Scientist: The target is a thioredoxin-dependent peroxiredoxin from Panheteroptera: MSIAAFHFIGCSGRAGLLMKFILPISKEASDKLHHVTKRAPHWKATAIVNGHVTKLDMNDYKGRYVVLFFYAHNFSKVDASEINRLSDRIADFRTVHTEIVACSTDSHLSHLTWAKKSRGEGGVSGVKIPLIADPTHIIARDYGVYLPEKGHCLRAHFVIDRRGVLRHVAINDPLIGRGTDELLRIVKALQFSDQVEEPLVADWTPDP

The starting nanobody, numbered sequentially along its chain, is: EVQLVESGGGLVQAGGSLRLSCVASGIKISRGAIAWYRQPPGNERDWVATIFVKEEYYADSVKGRFTVSRDNAKNTLYLQMNSLEPEDTATYYCWDLEREIWGQGTLVTVSS

Colleague: All structures and binding effects here are computed, not measured.

Scientist: The first trial is R31Y, in CDR1. The arginine rests against target F192 and forms a salt bridge with E198. What happens?

Colleague: Predicted affinity falls. Tyrosine only grazes target P206 and D207, and losing both the charge pair and the F192 contact probably explains the drop.

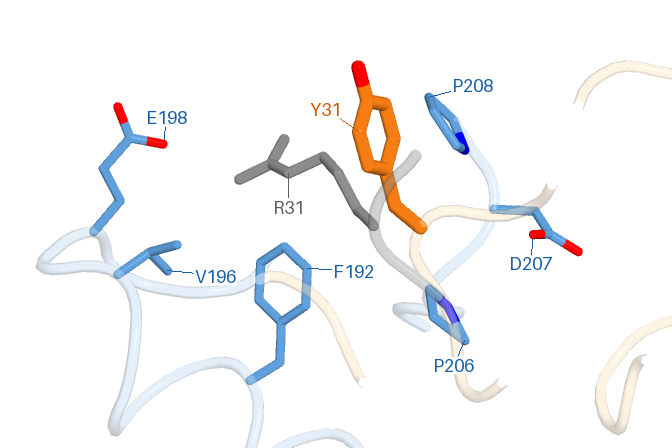
R31Y near target F192, E198, P206 and D207, with the old side chain gray, the new one orange and target residues blue. Here and below, any dashes link polar atoms that lie close in one sampled model; some don't hold up in repeat predictions, and the text doesn't count them.

Scientist: What about G32D/F52Y/L97Y/R99N? Binder G32 hydrogen-bonds through its backbone to target D207, which binder R99 brushes. Binder F52 lies against target V96, K188, Q191 and F192, and binder L97 against target D92.

Colleague: It is predicted to bind far worse, with no reliable placement on the target. Aspartate might repel target D207, but no edit can be singled out.

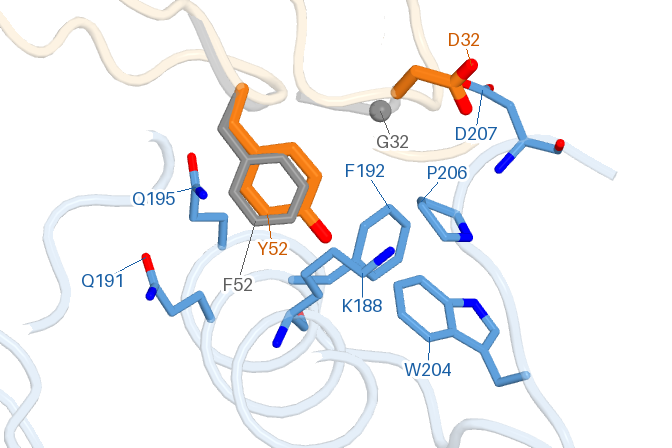
F52Y and G32D, laid onto the earlier pose, near target K188, F192 and D207.

Scientist: In CDR2, Y57 touches target V96 and H97 and hydrogen-bonds to R162 and Q191. How does Y57V fare?

Colleague: It ranks far lower, and the complex becomes uncertain. Valine is probably too short to cover that patch.

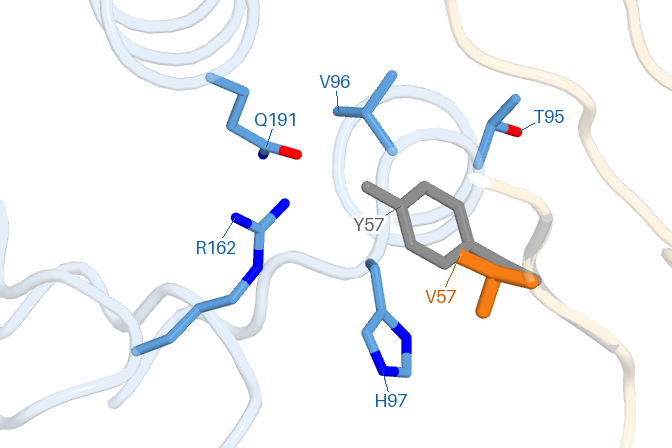
Y57V, laid onto the earlier pose, near target V96, H97, R162 and Q191.

Scientist: And F52Y alone? Besides its ring contacts, that CDR2 phenylalanine makes a backbone hydrogen bond to target Q195.

Colleague: It is predicted to be neutral, so it isn't kept. Tyrosine adds a hydrogen bond to target K188's backbone but loses V96, perhaps an even trade.

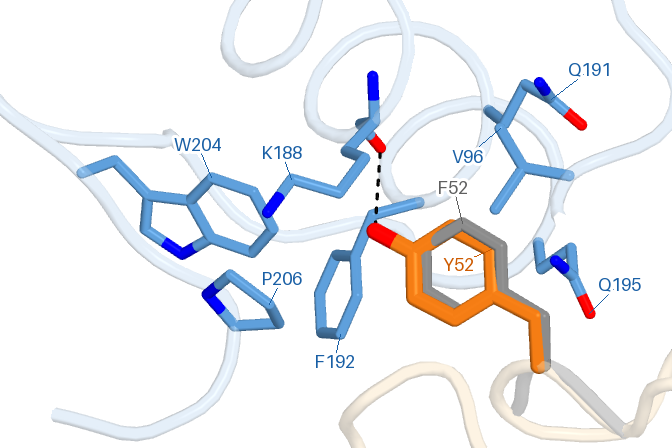
F52Y near target V96, K188, Q191 and F192.

Scientist: What if F52D replaces the same ring, nestled among target V96, K188, Q191 and F192?

Colleague: That is predicted to weaken binding greatly, leaving no trustworthy pose. Despite the nearby lysine, a small charged group probably cannot substitute for a broad nonpolar face.

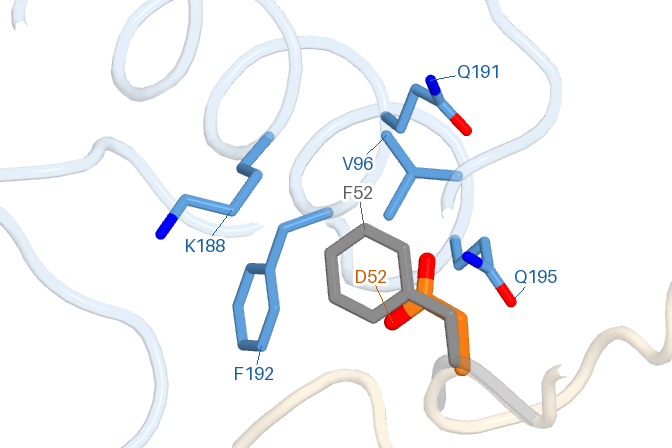
F52D, laid onto the earlier pose, near target V96, K188, Q191 and F192.

Scientist: Next door, binder V53 leans on target F192 and Q195. What does V53A do?

Colleague: Predicted affinity falls sharply, and no clear binding arrangement emerges. Valine's branches may be needed to cover F192 or brace the loop.

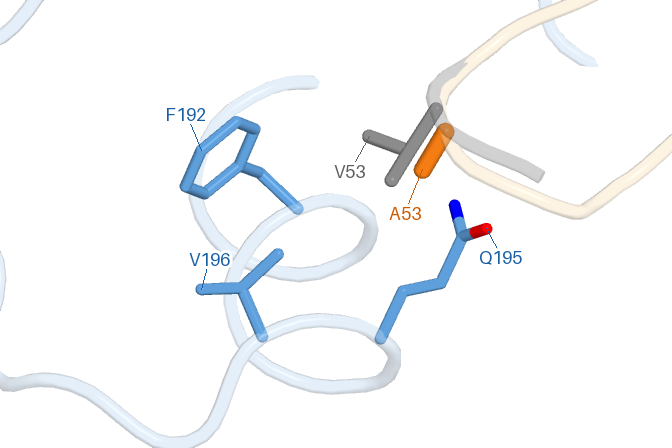
V53A, laid onto the earlier pose, near target F192, Q195 and V196.

Scientist: Now S30G, in CDR1, where serine only skims target D207?

Colleague: It is predicted to bind better and becomes the best design so far. Glycine skims D207 too, so contacts don't explain the gain. Its backbone freedom might suit the loop.

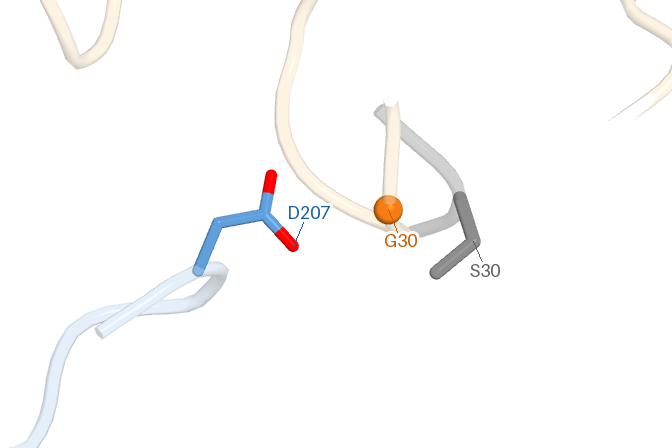
S30G near target D207.

Scientist: On that design, what about Y57W? The tyrosine has its contacts with target V96 and H97 and its hydrogen bonds to R162 and Q191.

Colleague: Predicted affinity rises, and the edit is carried forward. Tryptophan gives up those hydrogen bonds and lies against target V96, H97 and Q191, while binder F52 trades target V96 for P206. Together with valine's result, this suggests that ring surface matters more here than the hydroxyl.

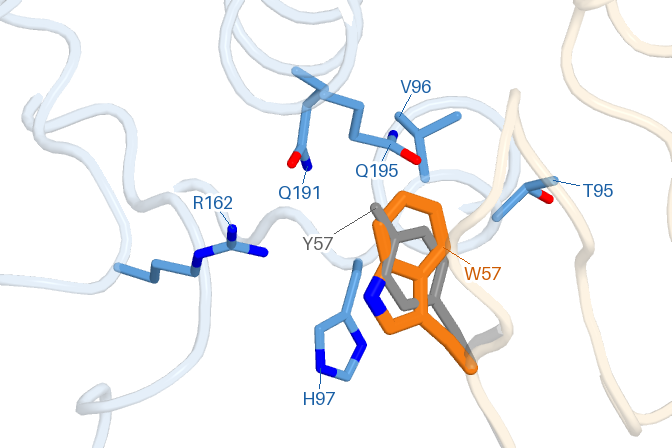
Y57W near target V96, H97, R162 and Q191.

Scientist: Then comes G30E/R31K/W57Y/E100S. Binder G30 grazes target D207, R31 engages target F192, E198 and D207, and W57 covers the patch just described. In CDR3, E100 pairs with target R89 but sits near the like-charged D92.

Colleague: The set ranks far lower. Binder K31 retains only target F192, E30 and S100 make no lasting contact, and Y57 regains its hydrogen bonds. Lost salt bridges and the smaller ring could both contribute.

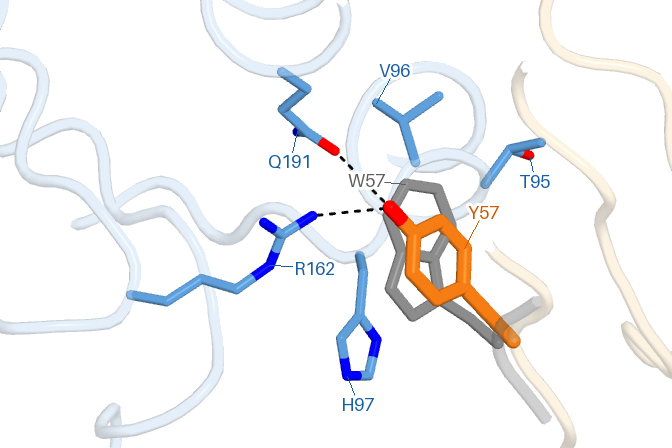
W57Y near target V96, H97, R162 and Q191.

Scientist: How about A33P/F52Y/L97H/E100R? In CDR1, A33 hardly reaches target V96. Binder F52 contacts target K188, Q191, F192 and P206, L97 touches target D92, and E100 pairs with target R89.

Colleague: This is predicted to strengthen binding, giving a new best design so far. Proline settles against target V96, K188 and P206, and tyrosine bonds to K188's backbone. Binder H97 hydrogen-bonds to target K188 and the backbone of D92, and touches T95, V96 and L184. Binder R100 pairs with target D92, though it is near the like-charged R89. Fuller contact with these helices may be the reason, but the credit belongs to the set.

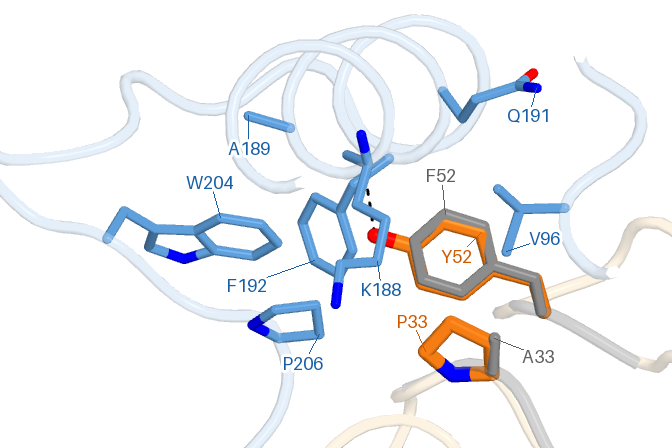
F52Y and A33P near target V96, K188, F192 and P206.

Scientist: In CDR3, E98 forms a salt bridge with target K188 and touches P206 and D207. What follows from E98D?

Colleague: It ranks about the same, and glutamate stays. Aspartate preserves the salt bridge and P206 contact, which apparently suffices even with the negative D207 nearby.

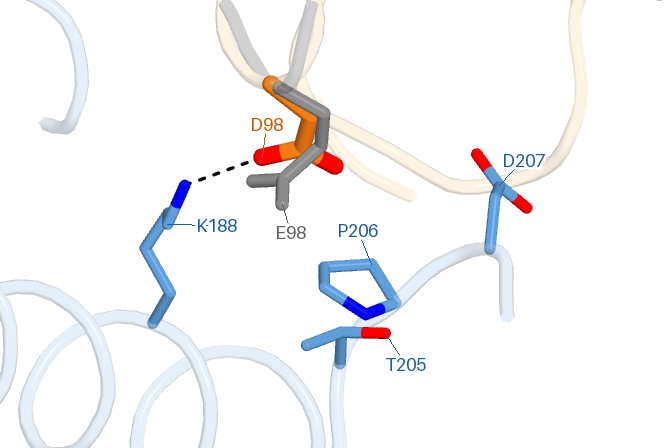
E98D near target K188, P206 and D207.

Scientist: And H97Y on the binder? That histidine sits among target T95, V96 and L184, bonding to K188 and the D92 backbone.

Colleague: It is predicted to be strongly deleterious. Tyrosine keeps most contacts but loses the K188 hydrogen bond. That loss or crowding by the larger ring may be responsible, though the contacts hardly account for so large a drop.

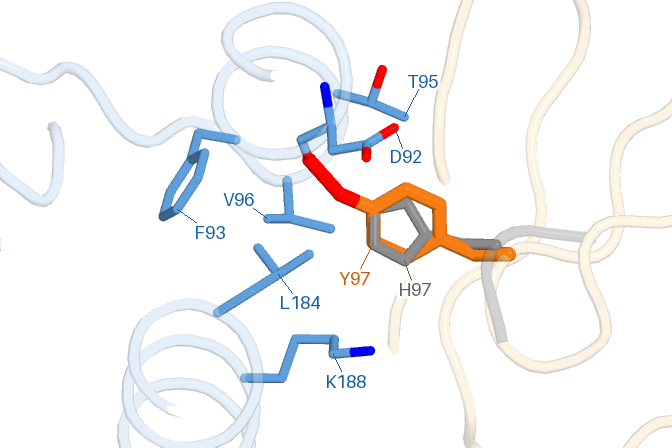
Binder H97Y near target D92, T95, V96, L184 and K188.

Scientist: What about A35T/H97G? Binder A35 just brushes target T95, while the histidine spans from target D92 to K188.

Colleague: The pair is predicted to bind worse. Threonine presses on target T95, framework Y37 loses its hydrogen bond to that residue, and glycine only skims K188. Removing histidine's contacts is a plausible cause, though threonine may share the blame.

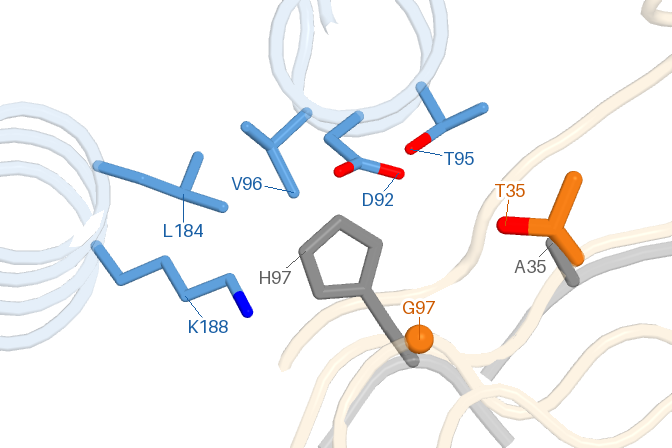
Binder H97G and A35T near target D92, T95 and K188.

Scientist: Now I34L/E55Y. In CDR1, I34 has no persistent target contact. In CDR2, E55 forms a salt bridge with target R162 and touches Q195.

Colleague: It ranks higher and becomes the best design so far. Leucine makes no persistent contact either. Tyrosine spreads across target R162, Q191, D194 and Q195, hydrogen-bonds to D194 and keeps the backbone bond to Q195. That coverage may outweigh the salt bridge, although leucine could help from within.

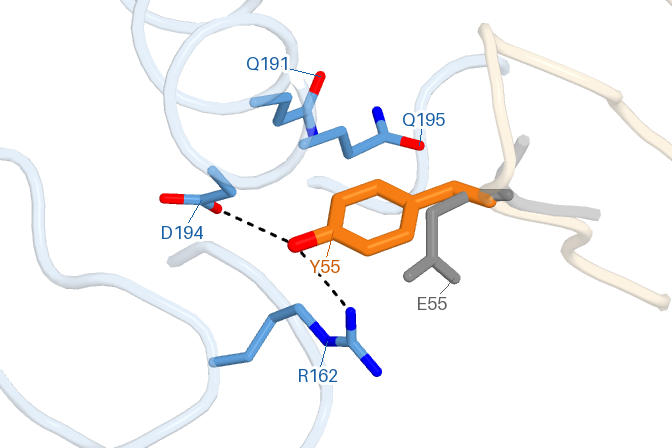
E55Y near target R162, Q191, D194 and Q195.

Scientist: What does G30D/Y55E do? The glycine lightly touches target D207, and the tyrosine covers R162, Q191, D194 and Q195.

Colleague: Predicted affinity falls. Glutamate recovers the R162 salt bridge but gives up Q191 and D194, while aspartate grazes the like-charged D207. This fits a preference for binder Y55 without isolating it.

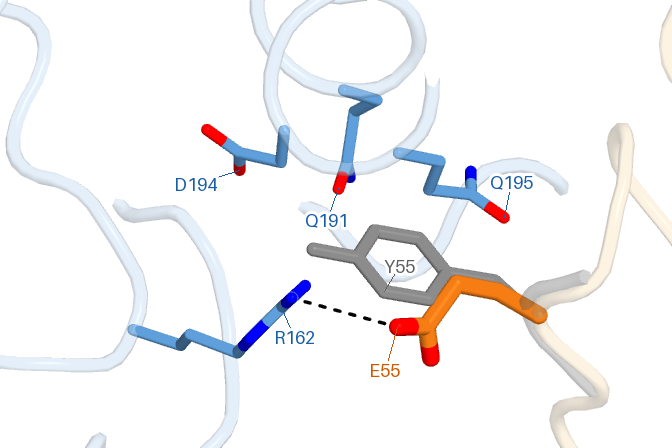
Y55E near target R162, Q191, D194 and Q195.

Scientist: And G30Y/T50N/Y52I/Y55E? Binder G30 and Y55 start as before. In CDR2, T50 touches target T95 and bonds to its backbone, while Y52 lies against target K188, Q191, F192 and P206.

Colleague: It is predicted to bind far worse. Binder Y30 makes a backbone bond to target D207, N50 adds a bond to target H97, and E55 pairs with target R162. However, isoleucine shifts toward target V96 and H97, abandoning K188, F192 and P206, and framework Y37 and W47 lose their hold on target T95. These losses probably outweigh the new bonds, though the edits can't be separated.

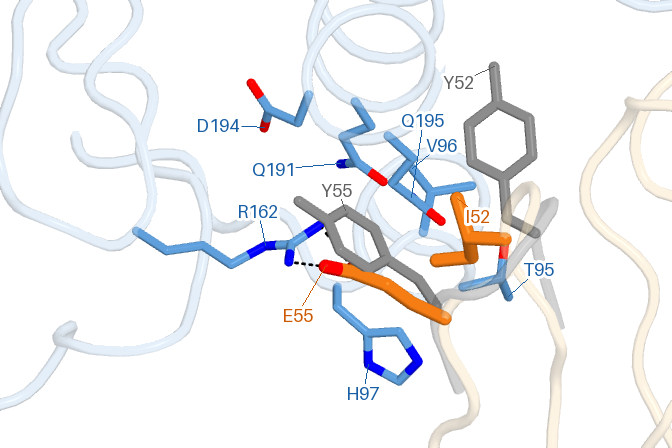
Y52I and Y55E near target V96, H97, R162, Q191 and Q195.

Scientist: Which design is best overall?

Colleague: The one carrying S30G/A33P/I34L/F52Y/E55Y/Y57W/L97H/E100R. It ranks far higher than the start, and its interface is predicted with confidence: EVQLVESGGGLVQAGGSLRLSCVASGIKIGRGPLAWYRQPPGNERDWVATIYVKYEWYADSVKGRFTVSRDNAKNTLYLQMNSLEPEDTATYYCWDHERRIWGQGTLVTVSS

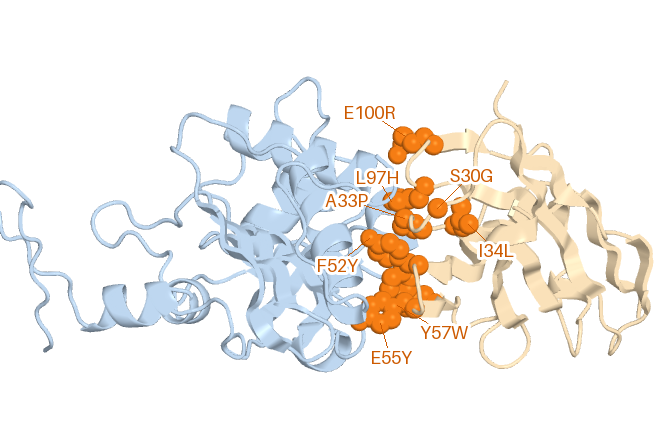
The whole final complex, with the target pale blue, the binder pale orange and side chains that differ from the start as orange spheres.

Scientist: So what does this target want from a binder?

Colleague: The predictions favor broad side chains in CDR2 against the target's helices: phenylalanine or tyrosine at 52, valine at 53 and tryptophan at 57. Tyrosine at 55 also looks useful, though it arrived with another edit.

In CDR1, they favor glycine at 30 and arginine at 31, which reaches target F192 and E198. In CDR3, histidine at 97 fits between target D92 and K188, and either acidic residue at 98 pairs with K188. Binder P33, L34 and R100 are supported only in combination, while Y37, W47 and T50 hold target T95 in the final model.

The changes to avoid, by these predictions, are aspartate at 52, alanine at 53, valine at 57, and tyrosine at 31 or in place of histidine at 97. Aromatic bulk seems to help where there is surface to cover, but not where it displaces a well-placed polar contact.